The target is the thiamine biosynthesis protein ThiS from a Euryarchaeota archaeon: MQVTLLSNGDEISVELDNGSTVRQVLDLAKIHPSTVIVSYEDTVLPHSTILNGDIKLDITIVSSGG

The starting binder is an antibody Fv with a heavy and a light chain: VH: EVQLVQSGAEVKKPGSSVKVSCKASGGSFKRSIFSWVRQAPGQGLEWMGVIIVTLDTTNYAQKFQGRVTITADESTSTAYMELSSLRSEDTAVYYCARADVSDFVFFSWGQGTLVTVSS VL: NFMLTQPHSVSESPGKTVTISCTRSSGSIVDSSVQWYQQRPGSAPTTVIYENNKRPSGVPDRFSGSIDSSSNSASLTISGLKTEDEADYYCQSLDLKNLQYVFGGGTKLTVL

Structure prediction before any mutation:
Amino acid sequence: MQVTLLSNGDEISVELDNGSTVRQVLDLAKIHPSTVIVSYEDTVLPHSTILNGDIKLDITIVSSGG
Amino acid sequence: EVQLVQSGAEVKKPGSSVKVSCKASGGSFKRSIFSWVRQAPGQGLEWMGVIIVTLDTTNYAQKFQGRVTITADESTSTAYMELSSLRSEDTAVYYCARADVSDFVFFSWGQGTLVTVSS
Amino acid sequence: NFMLTQPHSVSESPGKTVTISCTRSSGSIVDSSVQWYQQRPGSAPTTVIYENNKRPSGVPDRFSGSIDSSSNSASLTISGLKTEDEADYYCQSLDLKNLQYVFGGGTKLTVL
């Protein structure tokens, strides 16, 4: 499946197997999970969420330093 | 480890409101998801609602919609739950629970606040 | 918009193994992760299993979790039962679409 991450007008696409988690998408994209909130069509997704098919996810940057 | 300390027990009359506080220490308050969960005597856990602090997004269980308000104050690192129009069946221990936005798992629970509603 | 159903109580002898079930009423159990909480009398809940089968630090490996898509359920298994395991246990999942935390009704474990 192709997963596209959308952030501030930027796109990153990654390819991985169906049944992969949001966390695995972030790891493949080299995004530190502590830095982002992930959502799909206004639904916030835990990083443990399983994905089954091509999808576009929105990421929101969350500063860990406050 | 995030620690949660709740305000003390309260005795309320029917028709009044109660506001329970939950002060967080440790971790990032901004990254917090707070839920409020109550437990009537001898009963199970009943989820009331959630706030995602970073997004300022709230959602409530249908049973409490219109009576519950959940807020967070970043300047004091404190979450709040206010329940209005109290009835005797609202007598319960009220817990706050905190998760991080990455996992949504409640690893931290407050000690609980007993709210007694009696005439 | 689903419910999680648990048995009201289970009991077993020290040293034995017990399994507590958690059945999801609609949608699939695999749609979101399942957590398990332990609550001893007079205490706040604590997390014993998260993300279906993971243990937080300090939770003994005799606690394990699993999911079964064919029965649409999750299970908490406690092996080598100890008297200190006597508690109420709650499963929990998340209704992602509606941002609703769903708790099971709880199971009282008695160790006799």

Residues are numbered sequentially along each chain. At the starting site, heavy Phe104 lies against target Val44 and Pro46, and light Leu94 and Leu96 also meet that proline. Heavy Thr54, Leu55 and Val101 gather around target Ile37. Heavy Arg31 and Ser102 hydrogen-bond to the backbone of target Ser34 and His47, respectively. Target Arg23 forms a salt bridge with light Glu51, with the positive light Lys54 nearby.

All structures and binding effects here are a model's predictions, plausible guesses rather than measurements. Each candidate is made from the best design so far, the current lead, and compared with it.

What does light L96I do?

Predicted affinity increases. In the third light-chain loop, isoleucine rests against target Pro46 just as leucine does. Its different branching may fit the nonpolar ring better, though the unchanged contact does not explain the gain. This candidate becomes the current lead.

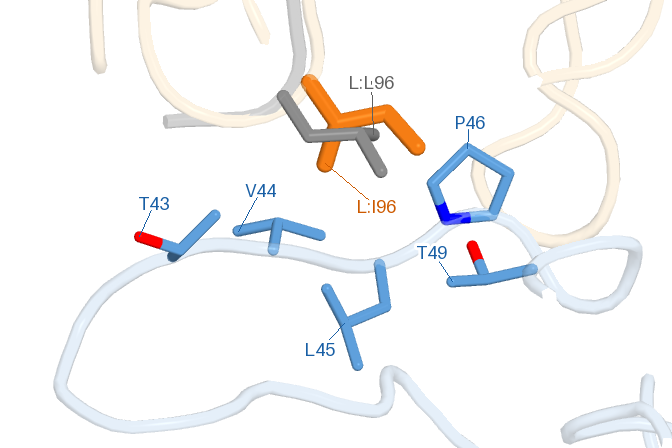
Light L96I near target Val44, Pro46 and Thr49, with the old side chain gray, the new one orange and target residues blue. Only one of the repeated predictions is pictured each time, with dashes for its possible hydrogen bonds; only those that persist from model to model count as bonds in the text.

How do heavy V101I, heavy F104Y and light E51G fare together?

The candidate is far less likely to bind, by the model, and cannot be placed reliably on the target. Glycine removes the salt bridge to target Arg23, while the heavy replacements add bulk beside target Ile37 and a hydroxyl near target Val44 and Pro46. Any of these could be responsible.

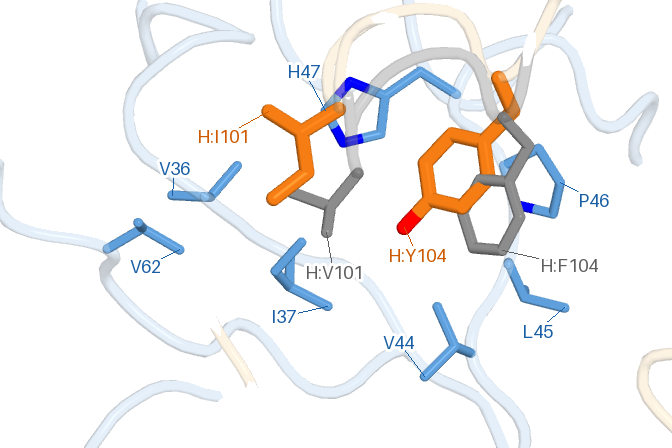
Heavy F104Y and V101I beside target Ile37, Val44 and Pro46.

What if heavy V101I comes with heavy F104W and light L94K?

Predicted affinity decreases sharply, and no dependable binding arrangement emerges. A larger ring and a charged lysine may both suit the nonpolar surface at target Pro46 poorly. Heavy V101I is again mixed with other replacements, so its own effect is unknown.

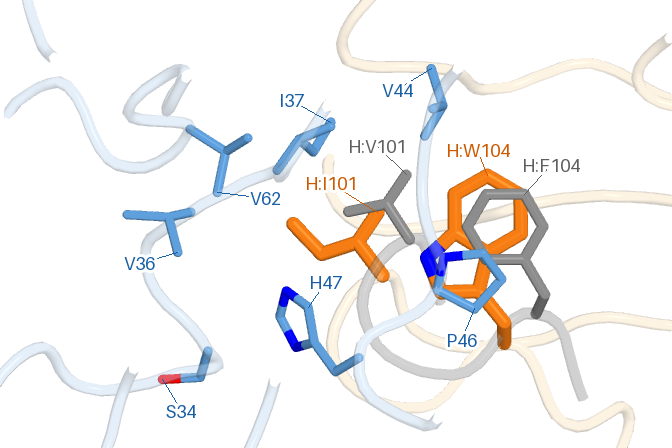
Heavy F104W and V101I with target Ile37, Val44 and Pro46.

What follows from heavy I52V with light E51D?

The predicted effect is strongly negative, with the binder's position left uncertain. Each side chain loses just one carbon. Heavy Ile52 only grazes target Val44, whereas light Glu51 pairs with target Arg23 and lies against Ser48. Aspartate may be too short to keep that pairing, but the two replacements are not tested apart.

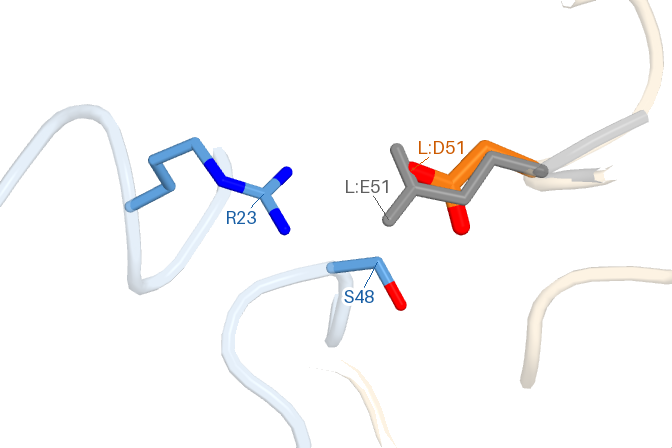
Light E51D beside target Arg23 and Ser48.

How does heavy F104I do on its own?

It is predicted to bind much more weakly, and the model settles on no clear complex. This single replacement shows that position 104, in the third heavy-chain loop, is sensitive. Isoleucine is hydrophobic too, but it is shorter and branches near the backbone, so it probably cannot cover target Val44 and Pro46 as the ring does.

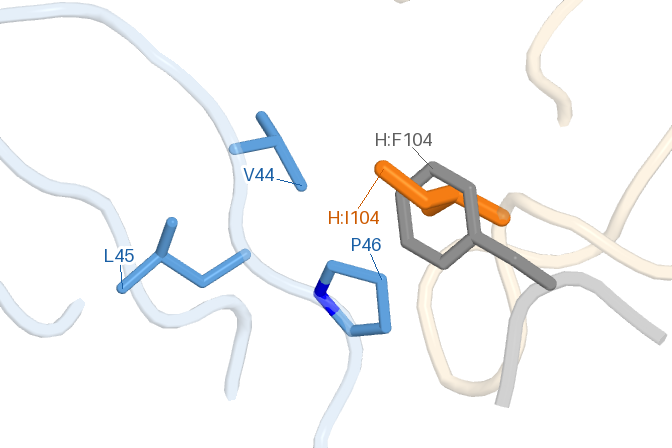
Heavy F104I next to target Val44, Leu45 and Pro46.

What happens with heavy R31Y and T54M?

Binding becomes far less likely, by the model, and the new contacts cannot be trusted. In the current lead, heavy Arg31 hydrogen-bonds to the backbone of target Ser34 and touches Val62, while heavy Thr54 meets target Ile37. Tyrosine may not reproduce arginine's flexible hydrogen bonding, or methionine may crowd its neighbors.

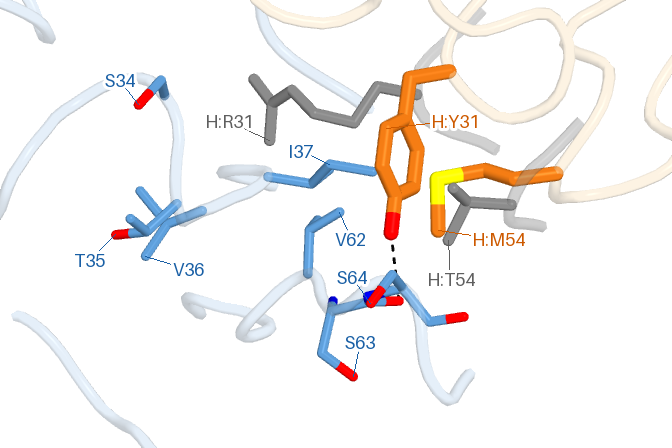
Heavy R31Y and T54M near target Ser34, Ile37 and Val62.

Where do heavy R31N, heavy S102D and light L94Y take the design?

Predicted affinity decreases. Heavy Asn31 still touches target Val62 but loses the hydrogen bond to Ser34. Heavy Asp102 keeps the backbone bond to target His47 and adds contacts with Arg23 and Pro33. Light Tyr94 stays on target Pro46, while light Ile96 shifts from that proline to Thr49. The new contacts apparently do not repay the losses.

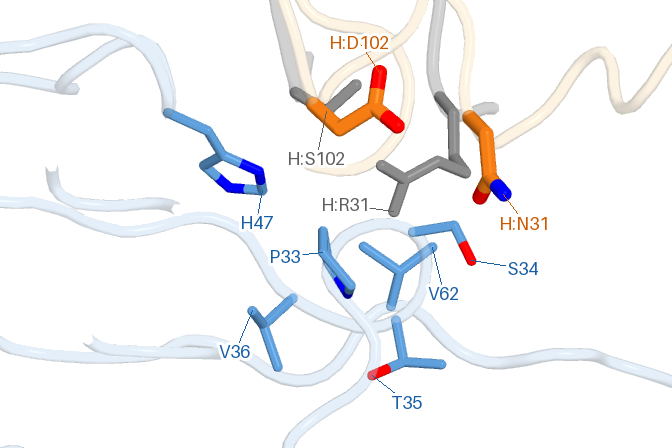
Heavy S102D and R31N among target Pro33, Ser34, His47 and Val62.

What is the effect of heavy F104M?

Predicted affinity is about the same. Methionine keeps the contacts with target Val44 and Pro46, and heavy Ile52 now meets Val44 too. A long, flexible, unbranched side chain can apparently stand in for the ring. The current lead keeps phenylalanine.

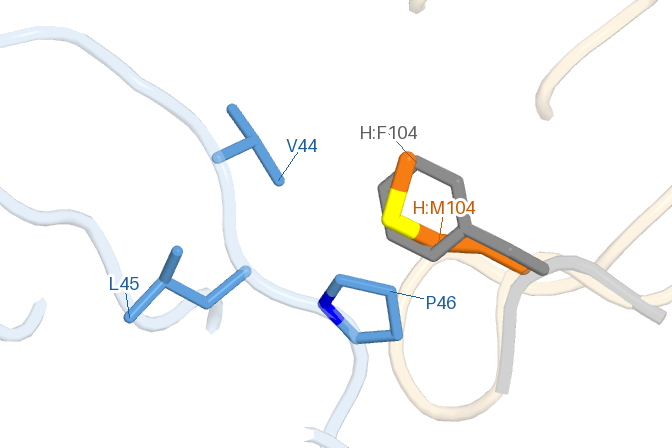
Heavy F104M beside target Val44, Leu45 and Pro46.

How does light V30L compare?

The predicted effect is neutral. Valine and leucine both merely brush target Ile50 from the first light-chain loop, so the extra carbon seems to add little. Heavy Arg31 also loses its contact with target Val62, and the replacement is not kept.

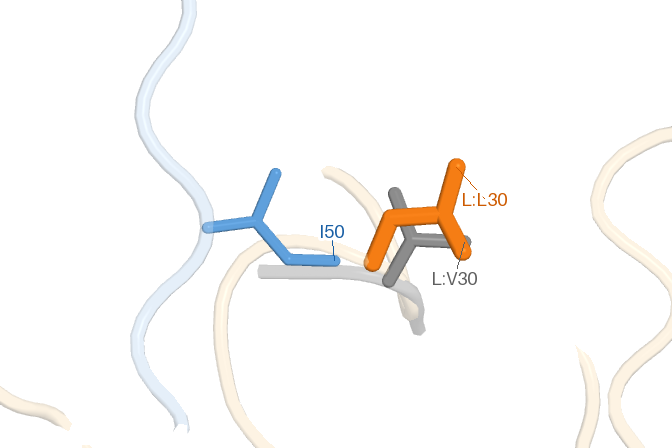
Light V30L next to target Ile50.

What comes of heavy R31F with light S33Y and L94T?

This candidate is predicted to bind far more weakly, with no reliable placement. Phenylalanine cannot donate arginine's hydrogen bond to target Ser34. Tyrosine adds bulk where serine skims target Ser48, and threonine offers target Pro46 less nonpolar surface than leucine. Their separate costs are unknown.

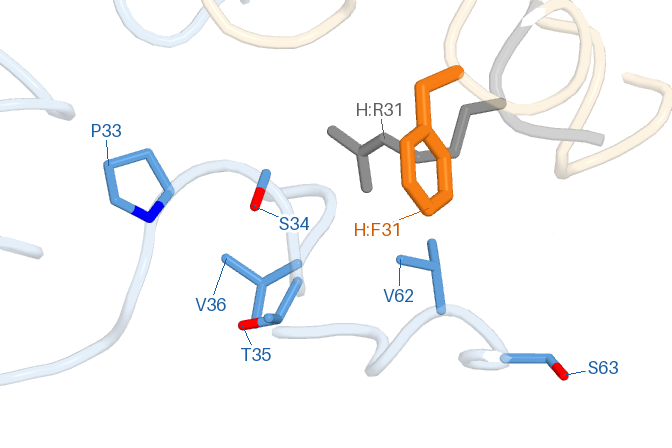
Heavy R31F near target Pro33, Ser34, Val36 and Val62.

What about heavy T57K with light V30R and N53S?

Predicted affinity increases greatly. In the second heavy-chain loop, Lys57 reaches the backbone of target Asp42 and forms a hydrogen bond, where threonine has no steady contact. Light Arg30 lies against target Ile50, probably through its long hydrocarbon stem, while light position 53 makes no lasting contact before or after.

Elsewhere, heavy Ser28 settles against target Ser64, while heavy Arg31 leaves target Val62 and heavy Thr54 leaves target Ile37. Longer reach at the edges of the site may explain the gain, though no replacement can be credited alone. All three enter the current lead.

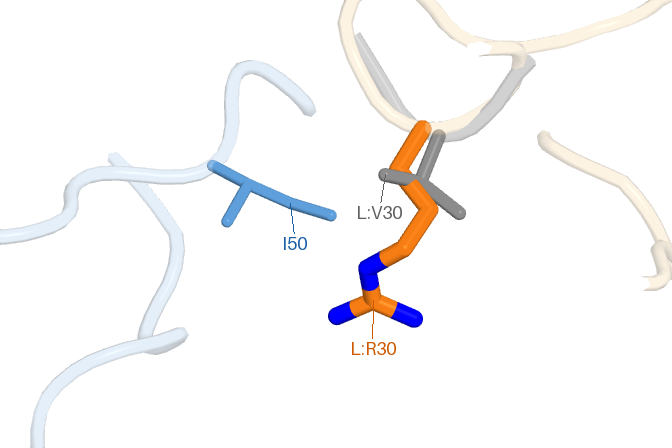
Light V30R beside target Ile50.

How does the design respond to heavy S28H and light K97N?

The predicted effect is negative. Histidine keeps serine's contact and hydrogen bond with target Ser64, and light position 97 stays marginal to target Thr43. The cost may be indirect: heavy Lys57 loses its bond to target Asp42 and light Arg30 leaves target Ile50, although contacts with target Val44 and Ile37 are gained.

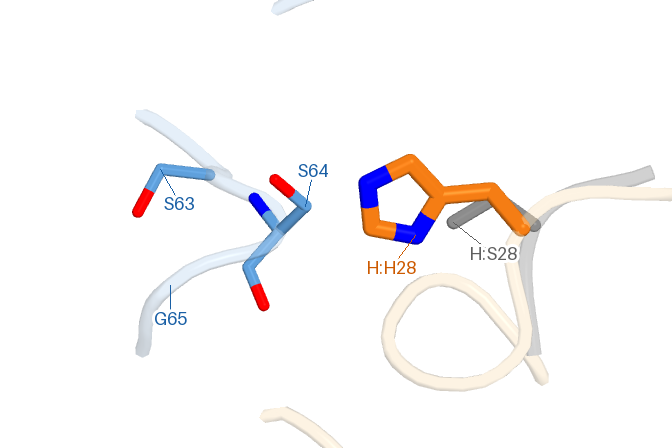
Heavy S28H with target Ser63, Ser64 and Gly65.

What does heavy F104L change?

Predicted affinity decreases steeply, even though leucine still meets target Val44 and Pro46. Elsewhere, packing is lost at target Ser64 and Ile50 and gained at Val44 and Ile37, which hardly explains so large a drop. Taken with isoleucine and methionine, the result suggests that reach and shape matter here beyond hydrophobicity.

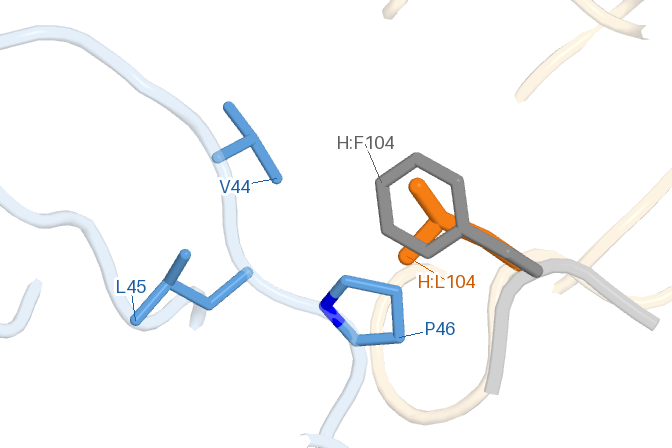
Heavy F104L near target Val44, Leu45 and Pro46.

What do heavy S28M and S102F bring?

The candidate is about as likely to bind, by the model. Heavy Phe102 preserves the bond to target His47, which uses only backbone atoms, and adds contacts with target Ser34 and Val36. Heavy Met28 loses the hydrogen bond to target Ser64 and scarcely reaches it. Gain and loss may cancel, and neither replacement is kept.

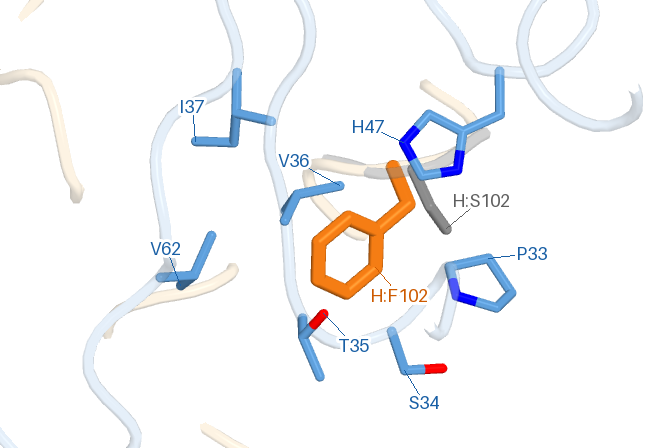
Heavy S102F among target Ser34, Val36 and His47.

How do heavy K30R and T54V perform?

The pair is predicted to bind more tightly. Heavy Arg30, like lysine, only grazes target Val62. Heavy Val54 keeps threonine's contact with that valine while exchanging a hydroxyl for a methyl, plausibly a better match for a nonpolar partner, although neither replacement is isolated. Light Arg30 loses its packing against target Ile50. Both replacements join the current lead.

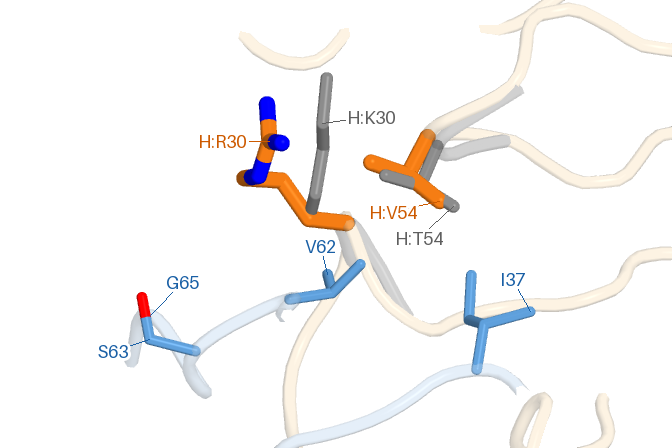
Heavy T54V and K30R near target Ile37, Val62 and Ser63.

What results from light K97P?

Predicted affinity is essentially unchanged. Both residues make only glancing contact with target Thr43, so this position seems to depend little on lysine's charge or flexibility. The current lead stays as it is.

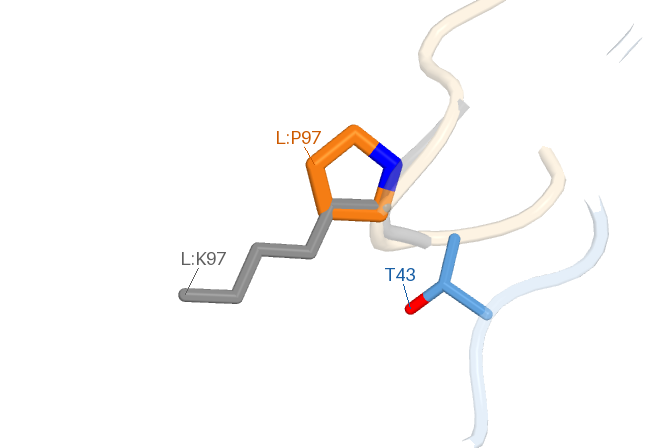
Light K97P beside target Thr43.

What happens when heavy F104E is paired with light I96E?

The predicted effect is severely negative, and the model finds no convincing complex. Both original side chains cover target Pro46, and the phenylalanine also covers Val44. Two carboxylates there would probably be costly to strip of water and could repel each other.

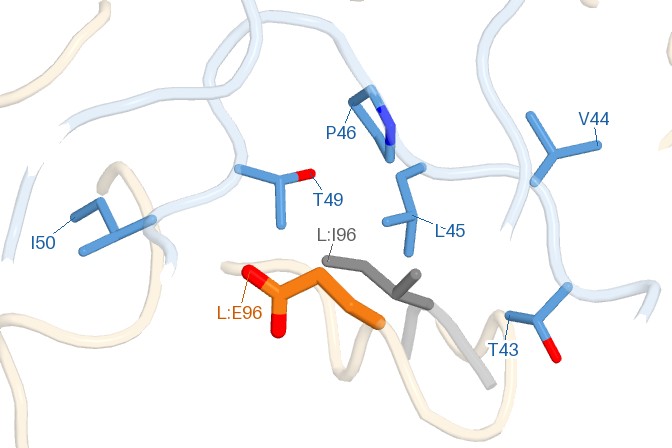
Light I96E near target Val44, Pro46 and Thr49.

How do heavy G27L, heavy D103L and light R30H work out?

The candidate is much less likely to bind, by the model. Heavy Leu27 loses glycine's faint contact with target Gly66, heavy Leu103 only skims target Arg23 and Pro46, and light His30 remains marginal to target Ile50. Elsewhere, heavy Ser28 loses its packing against target Ser64, and heavy Arg31 loses hydrogen bonds to the backbone of target Pro33 and Val36. Replacing glycine may reshape the first heavy-chain loop, but the other replacements could contribute.

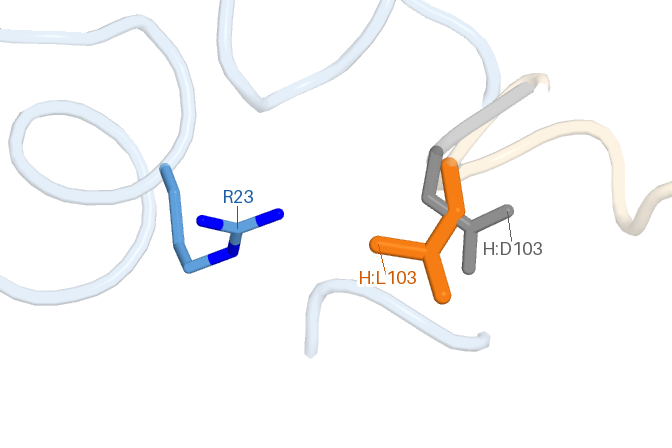
Heavy D103L next to target Arg23.

The best design overall carries heavy K30R, T54V and T57K with light V30R, N53S and L96I: VH: EVQLVQSGAEVKKPGSSVKVSCKASGGSFRRSIFSWVRQAPGQGLEWMGVIIVVLDKTNYAQKFQGRVTITADESTSTAYMELSSLRSEDTAVYYCARADVSDFVFFSWGQGTLVTVSS VL: NFMLTQPHSVSESPGKTVTISCTRSSGSIRDSSVQWYQQRPGSAPTTVIYENSKRPSGVPDRFSGSIDSSSNSASLTISGLKTEDEADYYCQSLDIKNLQYVFGGGTKLTVL

It is predicted to bind far more tightly than the start, and its interface is modelled with confidence.

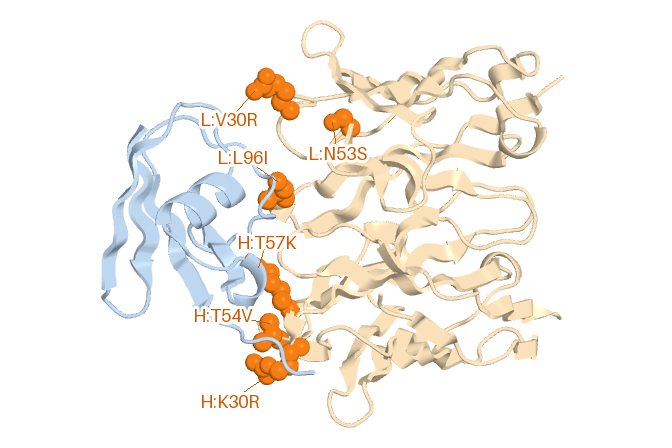
The whole final complex, with the target pale blue, the binder pale orange and side chains that differ from the start as orange spheres.

The predictions favor a well-fitted nonpolar cover over target Val44 and Pro46: phenylalanine or methionine at heavy 104, leucine at light 94 and isoleucine at light 96. Small nonpolar side chains, the valines at heavy 101 and 54, meet target Ile37 and Val62. Around these, the favored design bonds to the target's backbone, using the long donor heavy Arg31 for Pro33, Ser34, Val36 and Val62, heavy Lys57 for Asp42, and the main chain of heavy 102 for His47. Heavy Ser28 rests against target Ser64, and light Glu51 supplies the negative partner for target Arg23.

The predictions argue most directly against leucine or isoleucine at heavy 104. With less certainty, because these replacements come in groups, they also disfavor putting charge against target Pro46, replacing heavy Arg31, shortening light Glu51, or adding bulk at heavy Gly27 or Val101.